Side-chain swaps in a minibinder against a winged helix-turn-helix regulator

The target was a winged helix-turn-helix transcriptional regulator from Enterobacteriaceae. Its site was a mostly helical surface mixing hydrophobic and charged side chains. All structures and binding effects described here were computed rather than measured.

Target sequence: MKKEDLTQSEMNAWRGFRRMGEVIASRIGREITQKTGLSSADFTILMQLSMDGGNHQRQCDIQTFLEWDKTRLSHQLSRMETRGLIEKKSEGGNSSFISMTDKGRLLLSVAQPVHQNGVYEHFAKWLSEEDLEAMIRITDILRNSSK

Starting binder, 66 residues: SEVIELLRKDFGDDAKEAIEAFEKYLKSGKPDEDLIEFVQILVKLMDKNKDKEKTRKIIKAVPKVI

Modelled complex:
């Protein structure tokens, strides 16, 4: 059964959610770019690669964890390889391992504190603990609905 | 320091700006800003110099001191 119109609270919640995703994330991303030259997408992929301590992952695992479109990820990785941030290594068949280069690690090491400060200054310090917990719950609900 | 030694040895006069920035960082009361500046200068030096062996030596040395 289709719902014909959104309620005012449904629309207001959507507008607020969209605004958060567009404005605050862009503000933090600009700070990272100004200080390090990394785009938000560069930073996201480098952070993902750093999480297992090995600084490499299969491309399909990166795609699954980040929930990115395959074409978007492929284009981003190619740009990063051209800039010397990552390397692609074929494992045979259709598999590729993505490894962080030493340049990528160096830039990430100075970008992480910039990102942390940006999240605090533009997001976290304005929210109560109850607000933060609600955000976590809501995003988990929405992430699970797309499975 | 190992970082300054490698910069002088492997890049010579091309590393002057990077060495100055690293020395500023080492003496700094504001290490976060000075470290970022050093890394930006270092990345530019690495991009101009395509010798991966020199680059790897520097990159291995930097995390030990930051």

The binder began with its third and fourth helices against the target, covering the target's hydrophobic L106, L107 and V110 and its charged K35, D102 and K103. A script chose the swaps, and each candidate was built on and compared with the best design so far, called the reference.

The first candidate was R56K, in binder helix 4, where the arginine only grazed target D102. What the swap did to predicted binding was leave it about as it was, so it was not kept. The variant could not be placed with confidence, which left the lysine's contacts unknown.

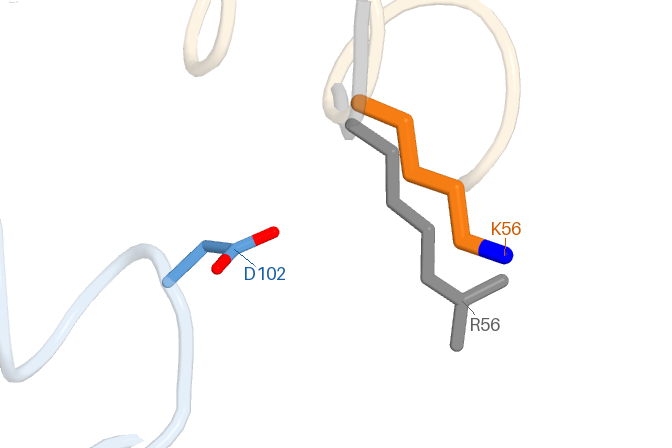
R56K near target D102, with the old side chain in gray, the new one in orange and target residues in blue. These views use one predicted model apiece and draw its polar contacts as dashes; some don't hold up in repeat predictions, and the text doesn't count them.

V39H replaced a helix 3 valine that rested on target L106 and V110. Modeling suggested that the binder lost affinity, and valine stayed. No reliable pose emerged, but a larger, more polar ring plausibly fitted this hydrophobic spot poorly.

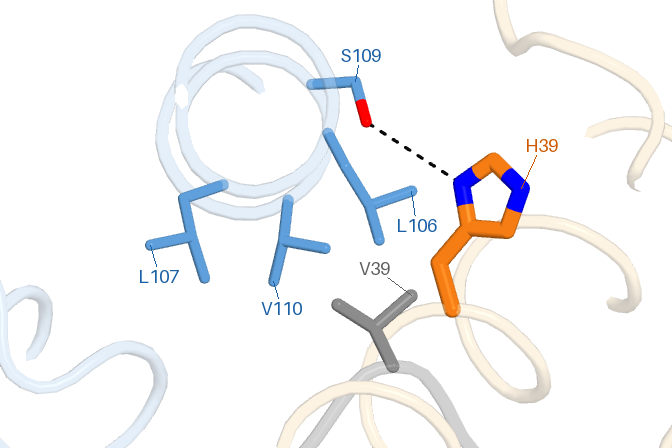
V39H with target L106, L107, S109 and V110.

M46K changed a helix 3 methionine that lay against target K103. Predicted binding after the swap was reduced, and it was dropped. The pose was uncertain, so repulsion between the new lysine and target K103 was only a possible explanation.

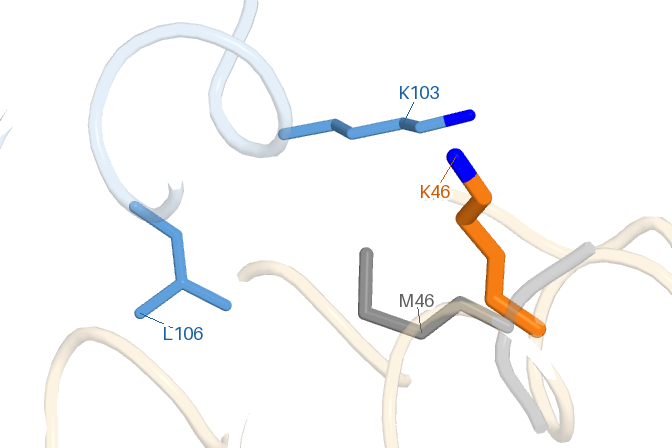
M46K laid onto the earlier design's pose, with target K103 and L106.

K50G removed a loop side chain with no lasting target contact. It left the modeled hold on the target much as it was and was not adopted. The glycine made no steady contact either. Elsewhere, binder I36 met target V110, binder V65 met target P113 and binder K52 formed a salt bridge with target E87, while binder L35 left target V110.

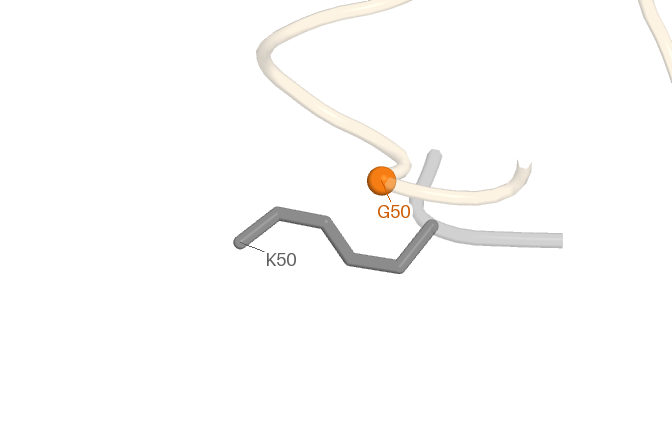
K50G, with no target residue close enough to draw.

I59Y replaced a helix 4 isoleucine that touched target D102. What this did to predicted binding was strengthen it greatly, and the candidate became the reference. Tyrosine lay across target D102, K103 and L106, its broad ring probably covering both the leucine and the carbon stems of the charged residues. Binder I36 also gained target V110, while binder L42 and V43 lost their packing against target L106 and L107, respectively.

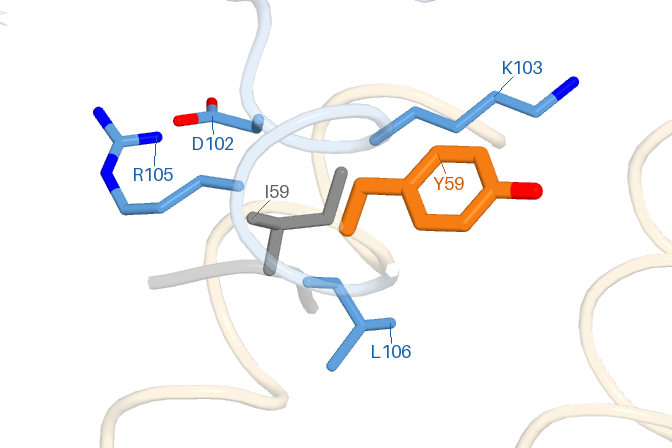
I59Y with target D102, K103, R105 and L106.

P63L changed a helix 4 proline that had no steady partner on the target. Modeling suggested a gain in affinity, and the swap was carried forward with I59Y. Leucine reached target D102, R105 and L106, and binder R56 formed a salt bridge with target E87. The added packing may have helped, as may removing a proline, which cannot donate a helical hydrogen bond.

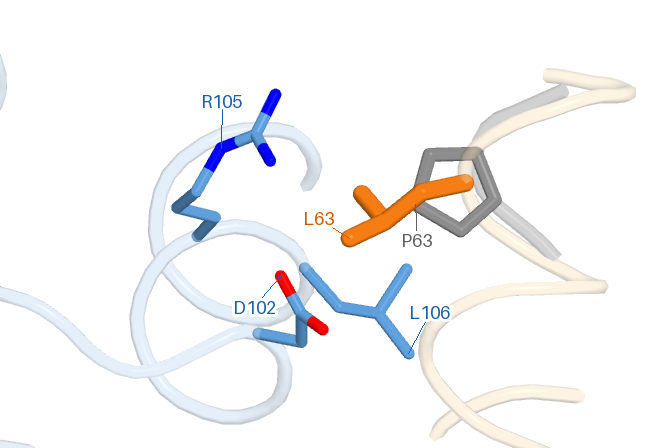
P63L with target D102, R105 and L106.

E53K reversed the charge of a helix 4 residue with no regular target contact. Computed binding was essentially unchanged, and the reference stood. Binder D32 picked up target P113, but the lysine found no steady partner, likely explaining why its charge mattered little.

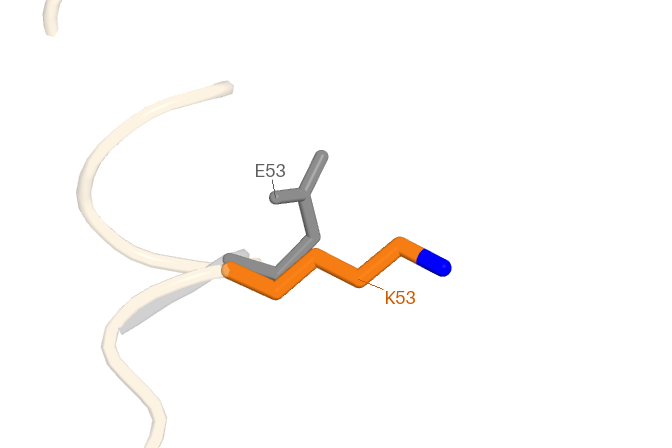
E53K, with no target residue near enough to show.

L63V shortened the binder leucine that sat against target D102, R105 and L106. It left the predicted hold about the same, so leucine stayed. Valine kept target D102 and R105 but not L106, suggesting that the extra reach was dispensable. Among other shifts, binder K60 settled against target D102 and binder R56 lost its bridge to target E87.

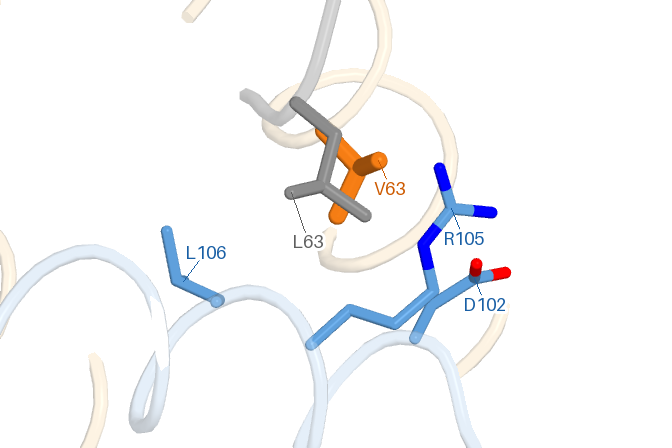
L63V with target D102, R105 and L106.

L42W enlarged a helix 3 leucine that by then only brushed target L106. Its effect on predicted binding was to weaken it sharply, and it was discarded. There was no trustworthy pose to explain this, though the bulky indole may have crowded the interface or the binder's own helices.

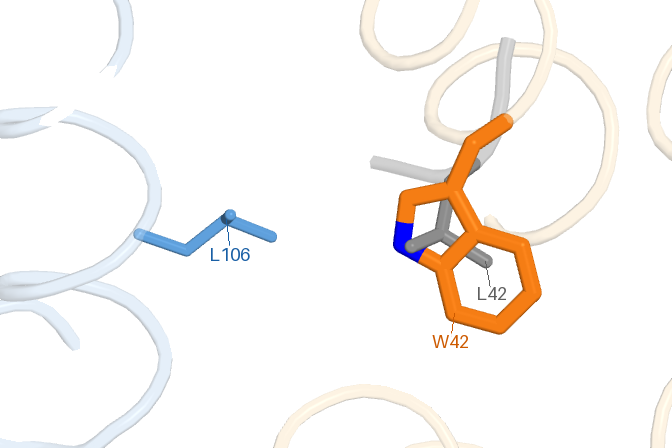
L42W with target L106.

I36L exchanged a helix 3 isoleucine, in contact with target K35 and V110, for its isomer. Modeling suggested that the binder retained its affinity, and the reference stayed. Leucine touched the same residues, so the branching seemed unimportant. Binder D32 gained target P113, while binder Q40 stopped packing against target K35.

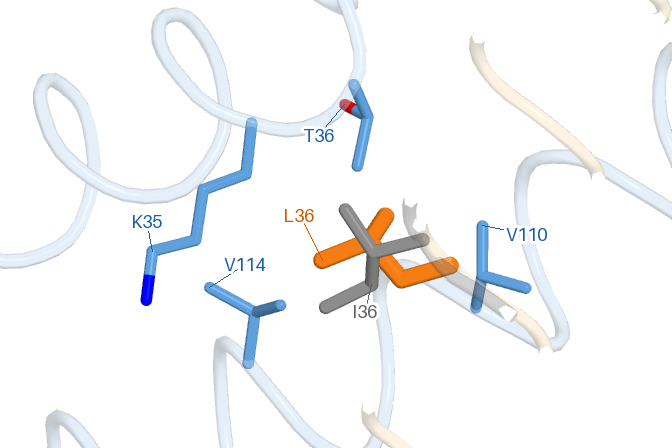
I36L with target K35, T36, V110 and V114.

Y59M replaced the binder tyrosine spanning target D102, K103 and L106. Predicted binding afterward was greatly reduced, and tyrosine was retained. Methionine touched the same residues, although the bridge from binder R56 to target E87 disappeared. Since isoleucine had also fared far worse than tyrosine, the flat, rigid ring or its hydroxyl probably offered something that mere contact did not.

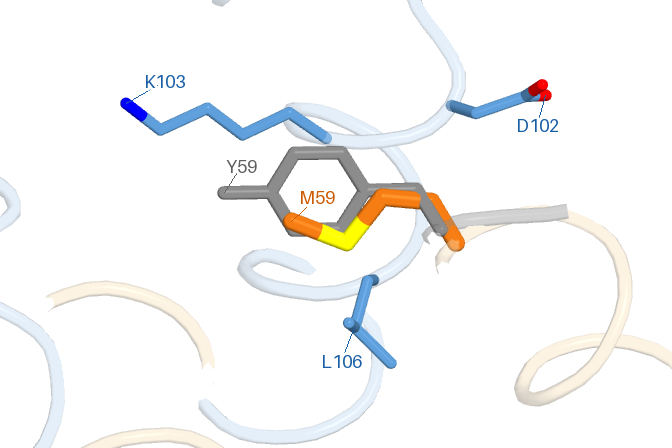
Y59M with target D102, K103 and L106.

V39A trimmed the binder valine lying on target L106 and V110. It left the modeled grip roughly as it was and was not kept. Alanine only skimmed those residues, binder V62 lost target L106, and binder D32 gained target P113. Taken with V39H, this suggested that the position tolerated shrinking better than added bulk or polarity.

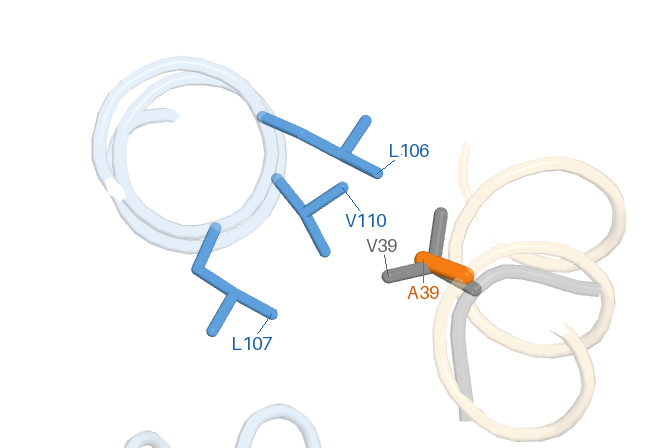
V39A with target L106, L107 and V110.

D47W replaced the helix 3 aspartate that formed a salt bridge with target K103. What it did to computed binding was weaken it, so aspartate stayed. Tryptophan made no lasting target contact, and the likely cost was a charge pair lost with nothing in return.

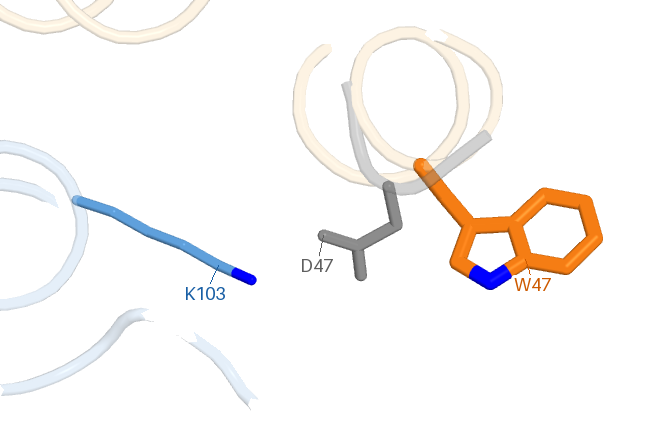
D47W with target K103.

R56Y changed the binder arginine paired with target E87. In the model, the binder kept about the same affinity, and the swap was set aside. Tyrosine gave up the bridge and only grazed target D102, while binder D32 gained target P113. The bridge apparently contributed little, as is common for charge pairs exposed to water.

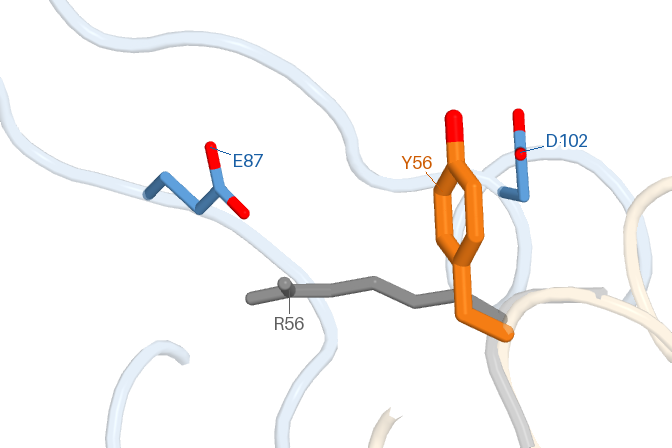
R56Y with target E87 and D102.

I36Q put a polar side chain where the binder's isoleucine met target K35 and V110. Predicted binding was about unchanged, and isoleucine remained. Glutamine kept those contacts, perhaps through its methylene groups. Binder D32 gained target P113, and binder R56 lost its bridge to target E87.

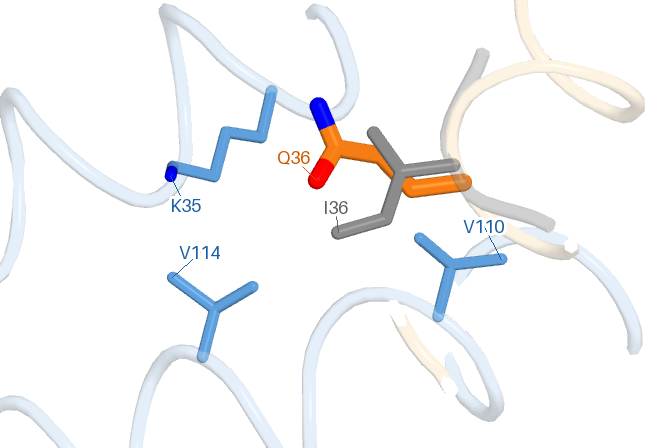
I36Q with target K35, V110 and V114.

K60R altered a helix 4 lysine that scarcely reached target D102. It left the expected hold as it was and was not carried forward. Arginine did form a salt bridge with target D102, but the cost of shedding water may have offset the attraction.

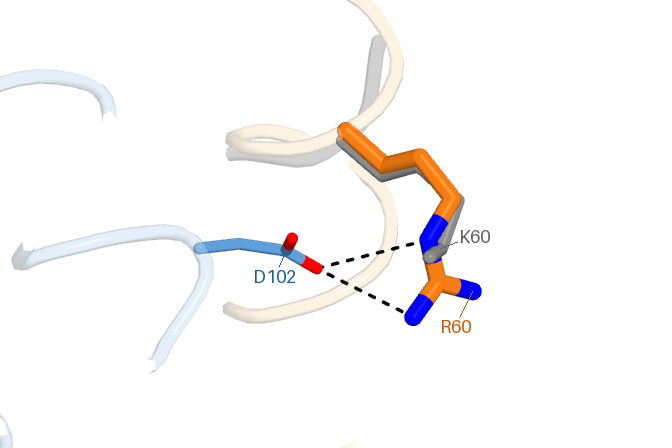
K60R with target D102.

D32F replaced a helix 3 aspartate that had no steady target contact in the reference. Its predicted effect was to strengthen binding, and the swap was kept. Phenylalanine settled on target V110, P113 and V114, while binder I36 gave up V110. A nonpolar ring probably suited this hydrophobic patch better than a carboxylate did.

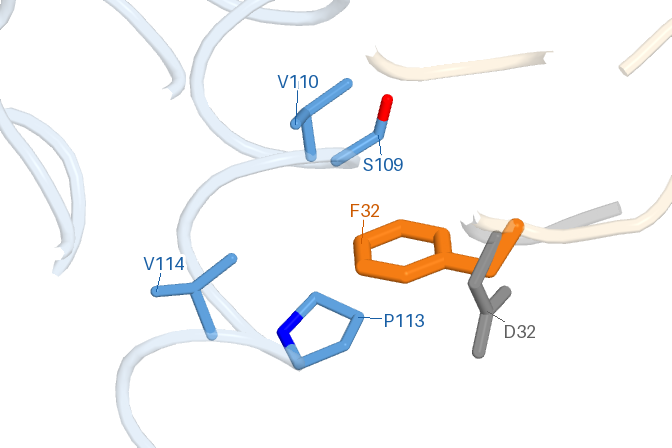
D32F with target S109, V110, P113 and V114.

The best design overall was D32F+I59Y+P63L. It was predicted to bind far better than the start, and its interface was modeled with confidence.

Final sequence: SEVIELLRKDFGDDAKEAIEAFEKYLKSGKPFEDLIEFVQILVKLMDKNKDKEKTRKIYKAVLKVI

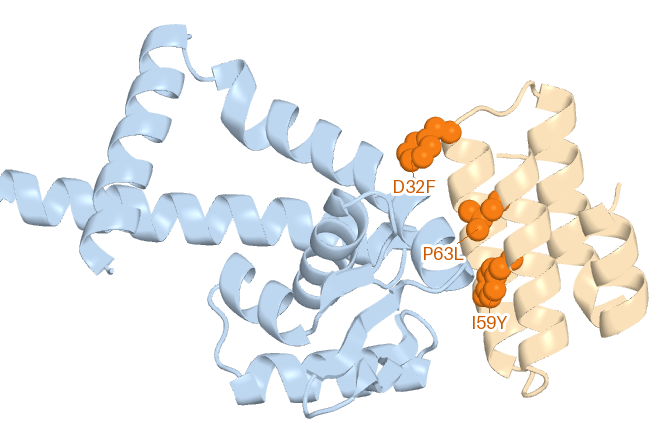
The final complex, with the target in pale blue, the binder in pale orange and the side chains of D32F+I59Y+P63L as orange spheres.

The predictions favored broad packing along the target helix from D102 to V114. On the binder, that meant tyrosine at 59 over target D102, K103 and L106, leucine or valine rather than proline at 63, and phenylalanine at 32 over target V110, P113 and V114. Binder L35, V39, V43 and V62 completed the hydrophobic face, and binder Q40 hydrogen-bonded to the backbone of target Q34 and K35, though of these only V39 was varied.

Among the binder's charged residues, the predictions favored keeping D47 opposite target K103, whereas salt bridges from positions 56 and 60 made little difference. Binder position 36 accepted leucine or glutamine, and 39 accepted alanine. The binder choices they argued against were histidine at 39, lysine at 46, tryptophan at 47 and, most strongly, tryptophan at 42 or isoleucine or methionine in place of tyrosine at 59.